# Antibody swaps at a helix and loop site on Anaplasma IF-3

A tyrosine in a short loop between helical stretches marked this site on translation initiation factor IF-3 from Anaplasma. In the starting antibody Fv, the VH loops gathered around that tyrosine, while VL lay along the helix that follows it. All structures and binding outcomes here were predicted by computation, and none was measured.

Target sequence: MSSIGQARSSSLKELKFRLNIEDNDYNIKLNNLKGFIEKGNKVKVSIRFVGRELQYKEVGLGILDRLVNDTEGVARPESSPRMDGNVMSMVFGSKGSGSSSSSLQ

Starting design: VH: QVQLVQSGAEVKKPGASVKVSCKASGYNITESAMNWMRQAPGQGLEWMGWIIESINEIKYADKFQGRVTFTLDTSISTAYMELSRLRSDDTAVYYCARSETDEPPLDYWGQGTLVTVSS VL: DVVMTQSPLSLPVTLGQPASISCRSSQSLLLFGSYDRLHWYLQKPGQSPQLLIYKASDRFSGVPDRFSGSGSGTDFTLKISRVEAEDVGVYYCMQNLRLTITFGQGTKLEIK

Structure prediction before any mutation:
Amino acid sequence: MSSIGQARSSSLKELKFRLNIEDNDYNIKLNNLKGFIEKGNKVKVSIRFVGRELQYKEVGLGILDRLVNDTEGVARPESSPRMDGNVMSMVFGSKGSGSSSSSLQ
Amino acid sequence: QVQLVQSGAEVKKPGASVKVSCKASGYNITESAMNWMRQAPGQGLEWMGWIIESINEIKYADKFQGRVTFTLDTSISTAYMELSRLRSDDTAVYYCARSETDEPPLDYWGQGTLVTVSS
Amino acid sequence: DVVMTQSPLSLPVTLGQPASISCRSSQSLLLFGSYDRLHWYLQKPGQSPQLLIYKASDRFSGVPDRFSGSGSGTDFTLKISRVEAEDVGVYYCMQNLRLTITFGQGTKLEIK
Repeated sequence: MSSIGQARSSSLKELKFRLNIEDNDYNIKLNNLKGFIEKGNKVKVSIRFVGRELQYKEVGLGILDRLVNDTEGVARPESSPRMDGNVMSMVFGSKGSGSSSSSLQ
Repeated sequence: QVQLVQSGAEVKKPGASVKVSCKASGYNITESAMNWMRQAPGQGLEWMGWIIESINEIKYADKFQGRVTFTLDTSISTAYMELSRLRSDDTAVYYCARSETDEPPLDYWGQGTLVTVSS
Repeated sequence: DVVMTQSPLSLPVTLGQPASISCRSSQSLLLFGSYDRLHWYLQKPGQSPQLLIYKASDRFSGVPDRFSGSGSGTDFTLKISRVEAEDVGVYYCMQNLRLTITFGQGTKLEIK
């Protein structure tokens, strides 16, 4: 029997990455991402670009691609990365969340 | 006009270190990545890593981690690659080349620096 | 690691004839469906490598239009429509997915 009221609906968690994230911090956030997904949440991963960092969007795309590969079997990206102003973001859900909606077309 | 000019050939003994310079002109060295490659005699190209000063990031290829150091002196527009604990199989031509993430990568190369490691 | 495999490794060609070089990657070089992170370089004898083609098909400034690149994902081709004497050298494909660089083994083009 579930004692947690939030267990019946997913919520959107956010994980913020810096462009120059180090491996230790990356792994902590990766584990948090997996944990949120396993508990039924969606996770918005966001990367804020500051100043000259905007010239290095490839670095941000690289972080997001790494997350896609490292969450194989646990999570699925809901769409391609999105750039809104100086913030790059991507939403991750559980493996089955996106495919069930597309199969009804 | 973008130009990368490297330091001259070096002869080293095993166990020594070498520091190769790469002077940039025609652009601001802080606005792109500086990559380092090497090519052993008769062999293909091997990437050693890059340095991007503007975001304070350095990436070393796994093979060279712990033996190579990249630095920049922005006051003289010069990049440096230092390789330590040299051995005979480090004999190669070493190249610098610039790379931009939203531009053609490795679009301009230095002329190469021959480093010979002989016992 | 992304493995880049070129074929052929040796390519003798008659002057004025076409040449074709294949490059295959161990994984897709499209990042989120954008552009292919596949580039071609020529190293002429005694020279530094020079960029020919970037993003699979875009010719770099000053490169003659007899050079063209094609392909996407994992399979790429460099074509020279009419080989000239100055085209002699070693051709490399290069990938920079996730800012980690790998070169193919090289294809030595020679005039026969």

Numbering runs sequentially along each chain and follows no antibody scheme. Binder residues carry a VH or VL label, and unlabelled residues belong to the target. Each step made one swap in the current lead and was judged against it.

## The helix face and the tyrosine loop

Step 1, VL L99->N in CDR-L3, was computed to be favorable. The leucine had rested against E58 and V59. Asparagine gave up E58, stayed against V59, reached G62 and formed a hydrogen bond to the V59 backbone. Glycine leaves the nearby backbone of a helix exposed, which may suit a small polar amide. Elsewhere, VH W50 met V59 and VH I55 gained L19 and a backbone hydrogen bond with N20, while VH E57 left N20 and VL L31 left L61. This design became the current lead.

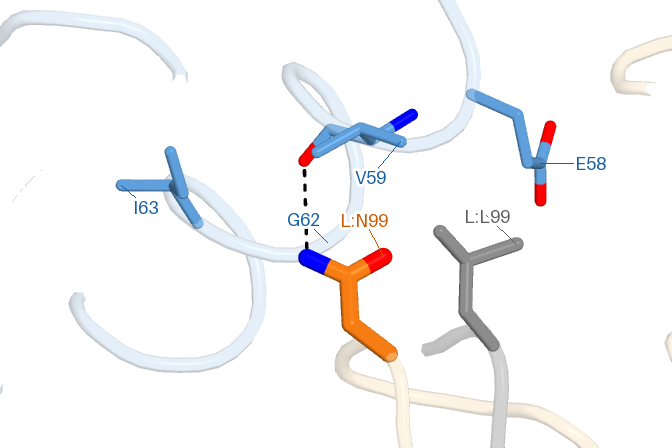
VL L99->N beside E58, V59, G62 and I63, with the old side chain in gray, the new one in orange and target residues in blue. Throughout, dashed lines are the polar contacts of just the one model drawn; some don't hold up in repeat predictions, and the text doesn't count them.

In step 2, VL F32->I in CDR-L1 was computed to be strongly unfavorable. The phenylalanine had covered a largely hydrophobic patch formed by helix residues L61, L64, D65 and V68, loop residue P81 and strand residue M90. With isoleucine, the complex could not be placed reliably. A shorter, branched side chain probably could not span the patch as the flat ring had.

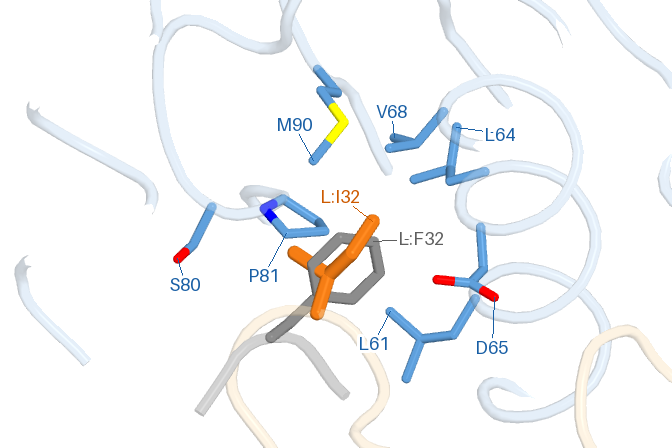
VL F32->I with L61, L64, D65, V68, P81 and M90.

VH I55->L in CDR-H2, step 3, was also computed to be unfavorable by a wide margin. Isoleucine had nestled among L19, E53 and Y56, with a backbone hydrogen bond to N20. The leucine variant yielded no trustworthy binding geometry. Since the two residues match in size, the position of the branch may have mattered.

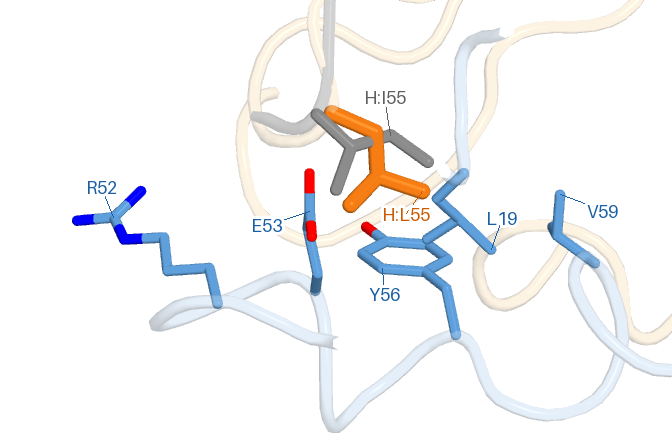
VH I55->L, laid onto the earlier design's pose, near L19, E53, Y56 and V59.

Step 4 made VH T101->H in CDR-H3, which was computed to be about neutral. Threonine had touched Q55 and Y56, whereas histidine touched Y56 and V59. The trade was apparently even, and the current lead kept its threonine.

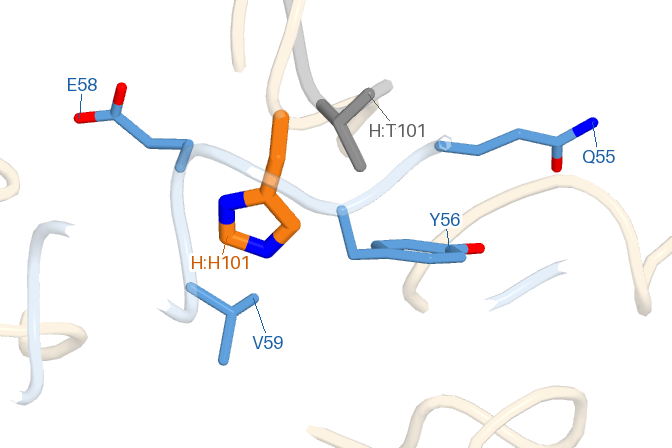
VH T101->H alongside Q55, Y56, E58 and V59.

For step 5, VL F32->H, the computed effect was sharply unfavorable. No dependable pose replaced the phenylalanine's fit between the helix, P81 and M90. Histidine is aromatic but smaller and more polar, probably a poor match for these mostly nonpolar neighbours.

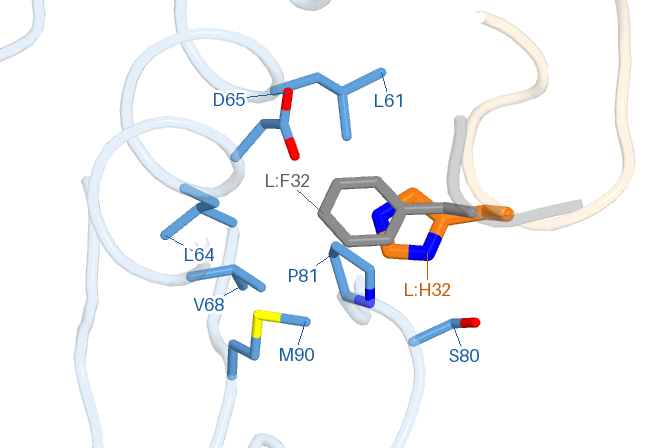
VL F32->H, overlaid on the earlier design's pose, with L61, L64, V68, P81 and M90.

Step 6, VH I52->W in CDR-H2, was computed to be highly unfavorable. Isoleucine had leaned on Y56, and the tryptophan variant could not be positioned with confidence. The bulky indole may have crowded the tyrosine, though there were no reliable contacts to confirm this.

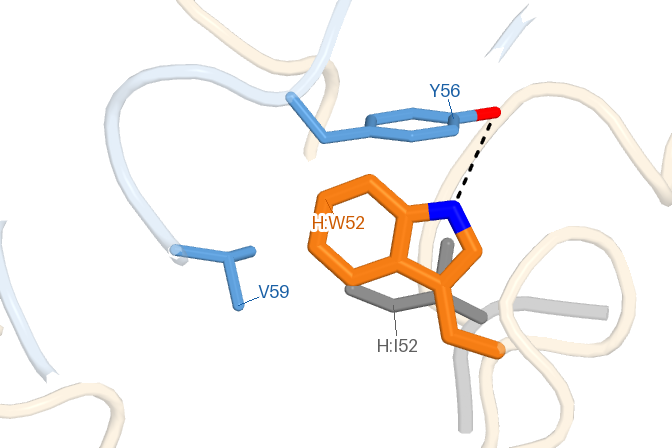
VH I52->W next to Y56 and V59.

At step 7, VH S54->L in the same loop was computed to be favorable. In the current lead, serine had hydrogen-bonded to Y56. Leucine instead lay against both Y56 and R52, suggesting that covering the ring and the arginine's aliphatic stem was worth more than that bond. VH E31 also gained contact with R52, VH I55 with V59 and VH E57 with N20, while VH T101 drew away from Q55. The leucine was carried forward alongside VL N99.

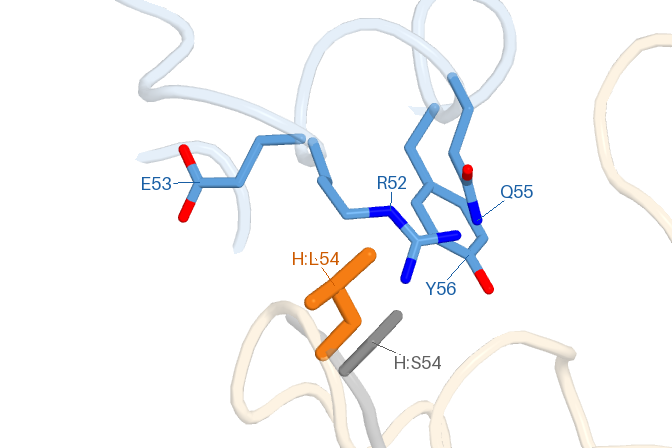
VH S54->L among R52, E53, Q55 and Y56.

## Around V59, P81 and R52

Step 8, VL N99->I, was computed to be strongly unfavorable. Isoleucine still touched V59 but lost the hydrogen bond to its backbone and the contact with G62. VH W50 also came off V59, and VH N56 lost a backbone hydrogen bond with N20. New contacts of VH T101 with Q55 and VL L31 with L61 evidently did not compensate.

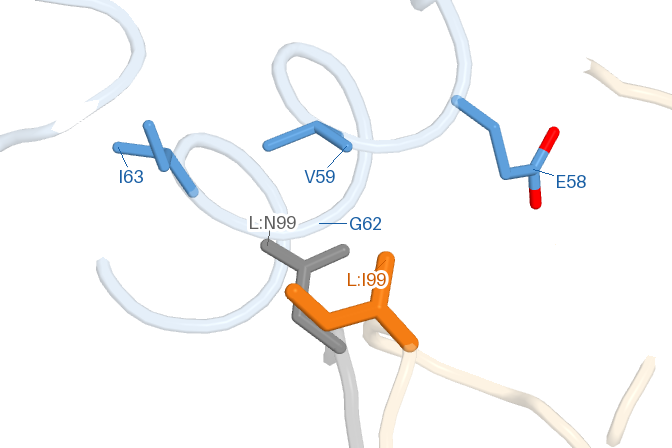
VL N99->I facing E58, V59, G62 and I63.

VL N99->F followed in step 9 and was likewise computed to be very unfavorable. The ring touched only V59, and the same VH W50 and VH N56 contacts disappeared. Leucine, isoleucine and phenylalanine had all trailed asparagine, which pointed to the value of a compact side chain able to bond to the helix backbone.

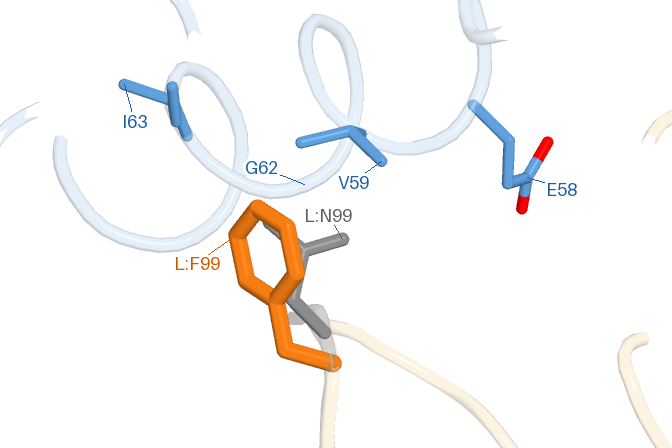
VL N99->F with E58, V59, G62 and I63.

Step 10 repeated VL F32->H, now in the presence of VH L54, and it was again computed to be heavily unfavorable. This time a pose was available. Histidine retained P81 and M90 but lost L61, L64, D65 and V68, the whole helix side of the patch.

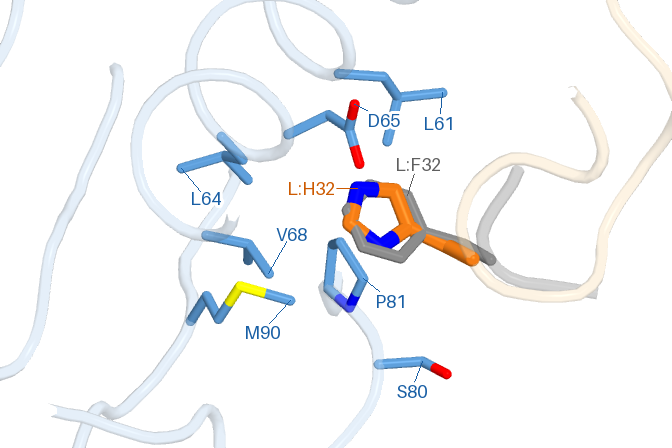
VL F32->H near L61, L64, D65, V68, P81 and M90.

With VH E31->D in CDR-H1, step 11 was computed to make little difference. The shorter acid preserved the salt bridge to R52, although it lost the close packing there and a backbone hydrogen bond with Y56. VH T101 regained Q55. Keeping the charge may have been enough, but the swap was not adopted.

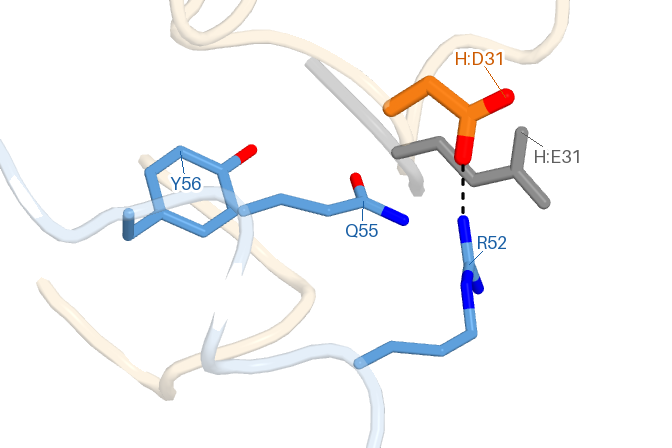
VH E31->D beside R52, Q55 and Y56.

## From E58 to N69, and the N20 edge

Step 12, VL Y35->R in CDR-L1, was computed to be favorable. Tyrosine had hydrogen-bonded to E58, yet arginine made no lasting contact with the target. VL L31 recovered L61, and VH E31 lost its packing against R52. These contacts did not explain the gain, though longer-range attraction to the acidic E58 was one possibility. The arginine joined the current lead.

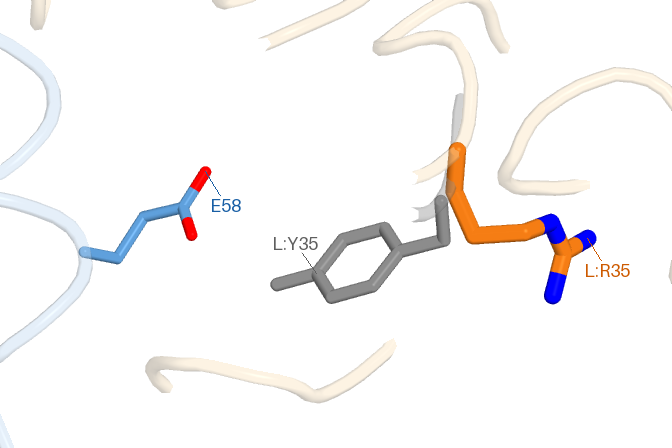
VL Y35->R shown with E58.

In step 13, VL F32->V was computed to be severely unfavorable. Of the patch the phenylalanine had covered, valine reached only P81. VL L97 picked up D65, while VH W50 lost V59. As with isoleucine, hydrophobic character without the ring's reach appeared insufficient.

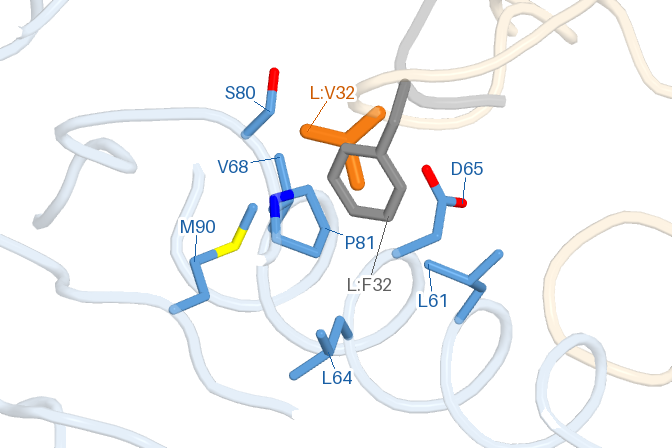
VL F32->V with L61, L64, V68, P81 and M90.

VL Q27->T in CDR-L1, step 14, was computed to be essentially neutral. Glutamine had only grazed N69, and threonine held no steady contact, so there was probably little to lose. VH E31 settled back against R52. The current lead stayed as it was.

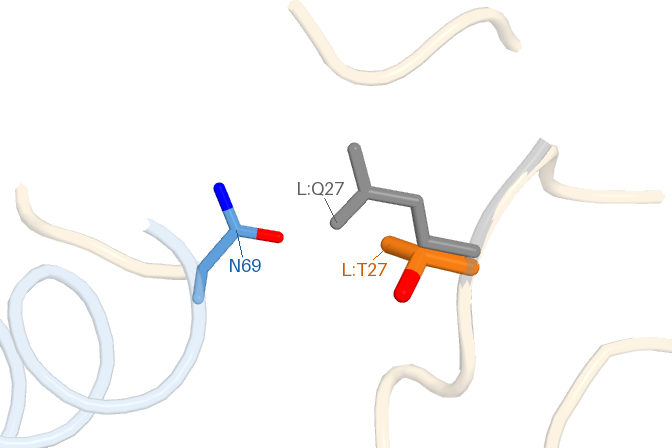
VL Q27->T shown with N69.

Step 15 introduced VL R98->Q in CDR-L3 and was computed to be unfavorable. Arginine had stretched along D65, R66 and N69 and formed a salt bridge with D65. Glutamine still touched D65 and R66, but it lost N69 and offered D65 a hydrogen bond in place of the bridge. The cost could have come from the missing charge, the shorter reach or both.

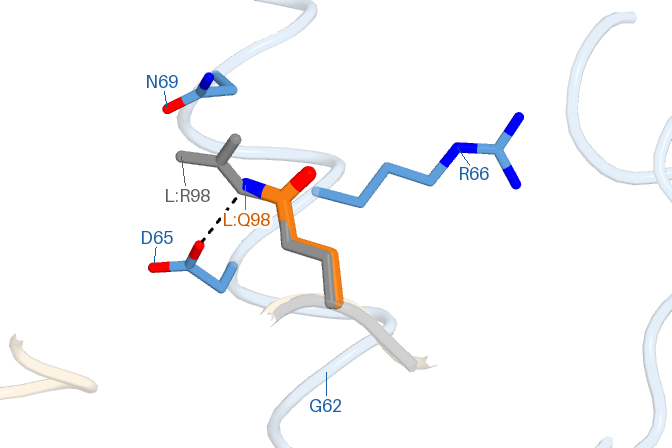
VL R98->Q alongside G62, D65, R66 and N69.

At step 16, VL F32->W was computed to be unfavorable, though less so than the smaller replacements. Tryptophan kept most of the patch and added S80, but it lost V68, and VL L31 slipped from L61. A large aromatic seemed to suit the patch, with the indole fitting less neatly than the phenyl ring.

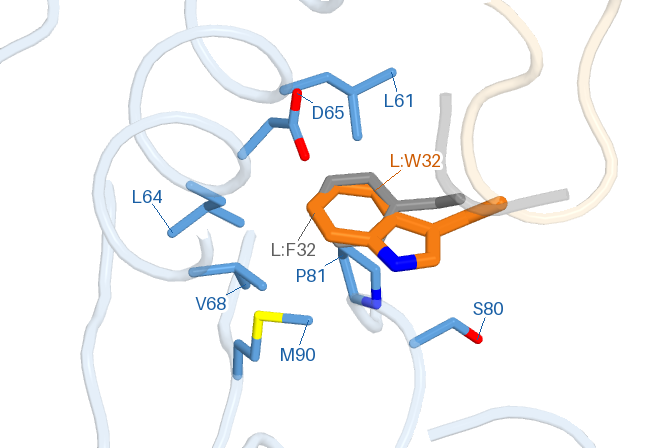
VL F32->W among L61, L64, D65, V68, S80, P81 and M90.

Step 17, VH E57->H in CDR-H2, was computed to leave binding about unchanged. Both side chains rested against N20, suggesting that this contact did not depend on a negative charge. Glutamate was retained.

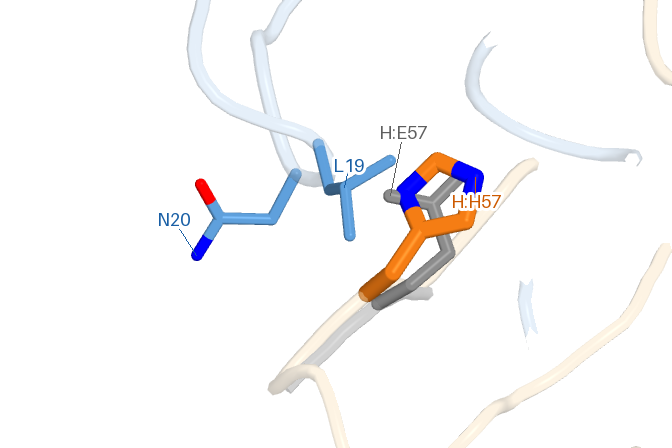
VH E57->H next to L19 and N20.

## The whole interface

The best design overall carried VH S54->L / VL Y35->R / VL L99->N. It was computed to be far more favorable than the start, and its interface was predicted with confidence.

Final design: VH: QVQLVQSGAEVKKPGASVKVSCKASGYNITESAMNWMRQAPGQGLEWMGWIIELINEIKYADKFQGRVTFTLDTSISTAYMELSRLRSDDTAVYYCARSETDEPPLDYWGQGTLVTVSS VL: DVVMTQSPLSLPVTLGQPASISCRSSQSLLLFGSRDRLHWYLQKPGQSPQLLIYKASDRFSGVPDRFSGSGSGTDFTLKISRVEAEDVGVYYCMQNLRNTITFGQGTKLEIK

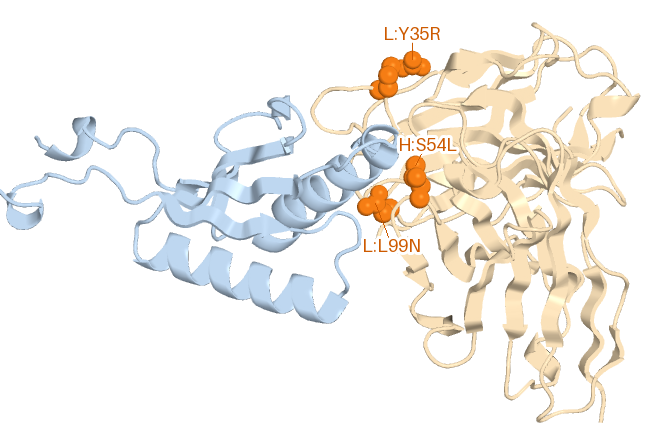
The whole final complex, with the target in pale blue, the binder in pale orange and the side chains that differ from the start as orange spheres.

Along the helix, the predictions favored phenylalanine at VL 32, spanning from L61, L64 and V68 across to P81 and M90. They also favored a small amide at VL 99 to bond with the V59 backbone, and a long positive side chain at VL 98 to pair with D65. VL R37 paired with E58 but was never varied. Arginine was preferred to tyrosine at VL 35, for reasons that remained unclear.

Around Y56, the predictions favored a closely fitted aliphatic cluster of VH I52, VH L54 and VH I55. VH 31, VH 57, VH 101 and VL 27 each tolerated the one alternative tried. The changes to avoid, on these predictions, were smaller, more polar or bulkier residues at VL 32, hydrophobic ones at VL 99, glutamine at VL 98, tryptophan at VH 52, and even the shift from isoleucine to leucine at VH 55.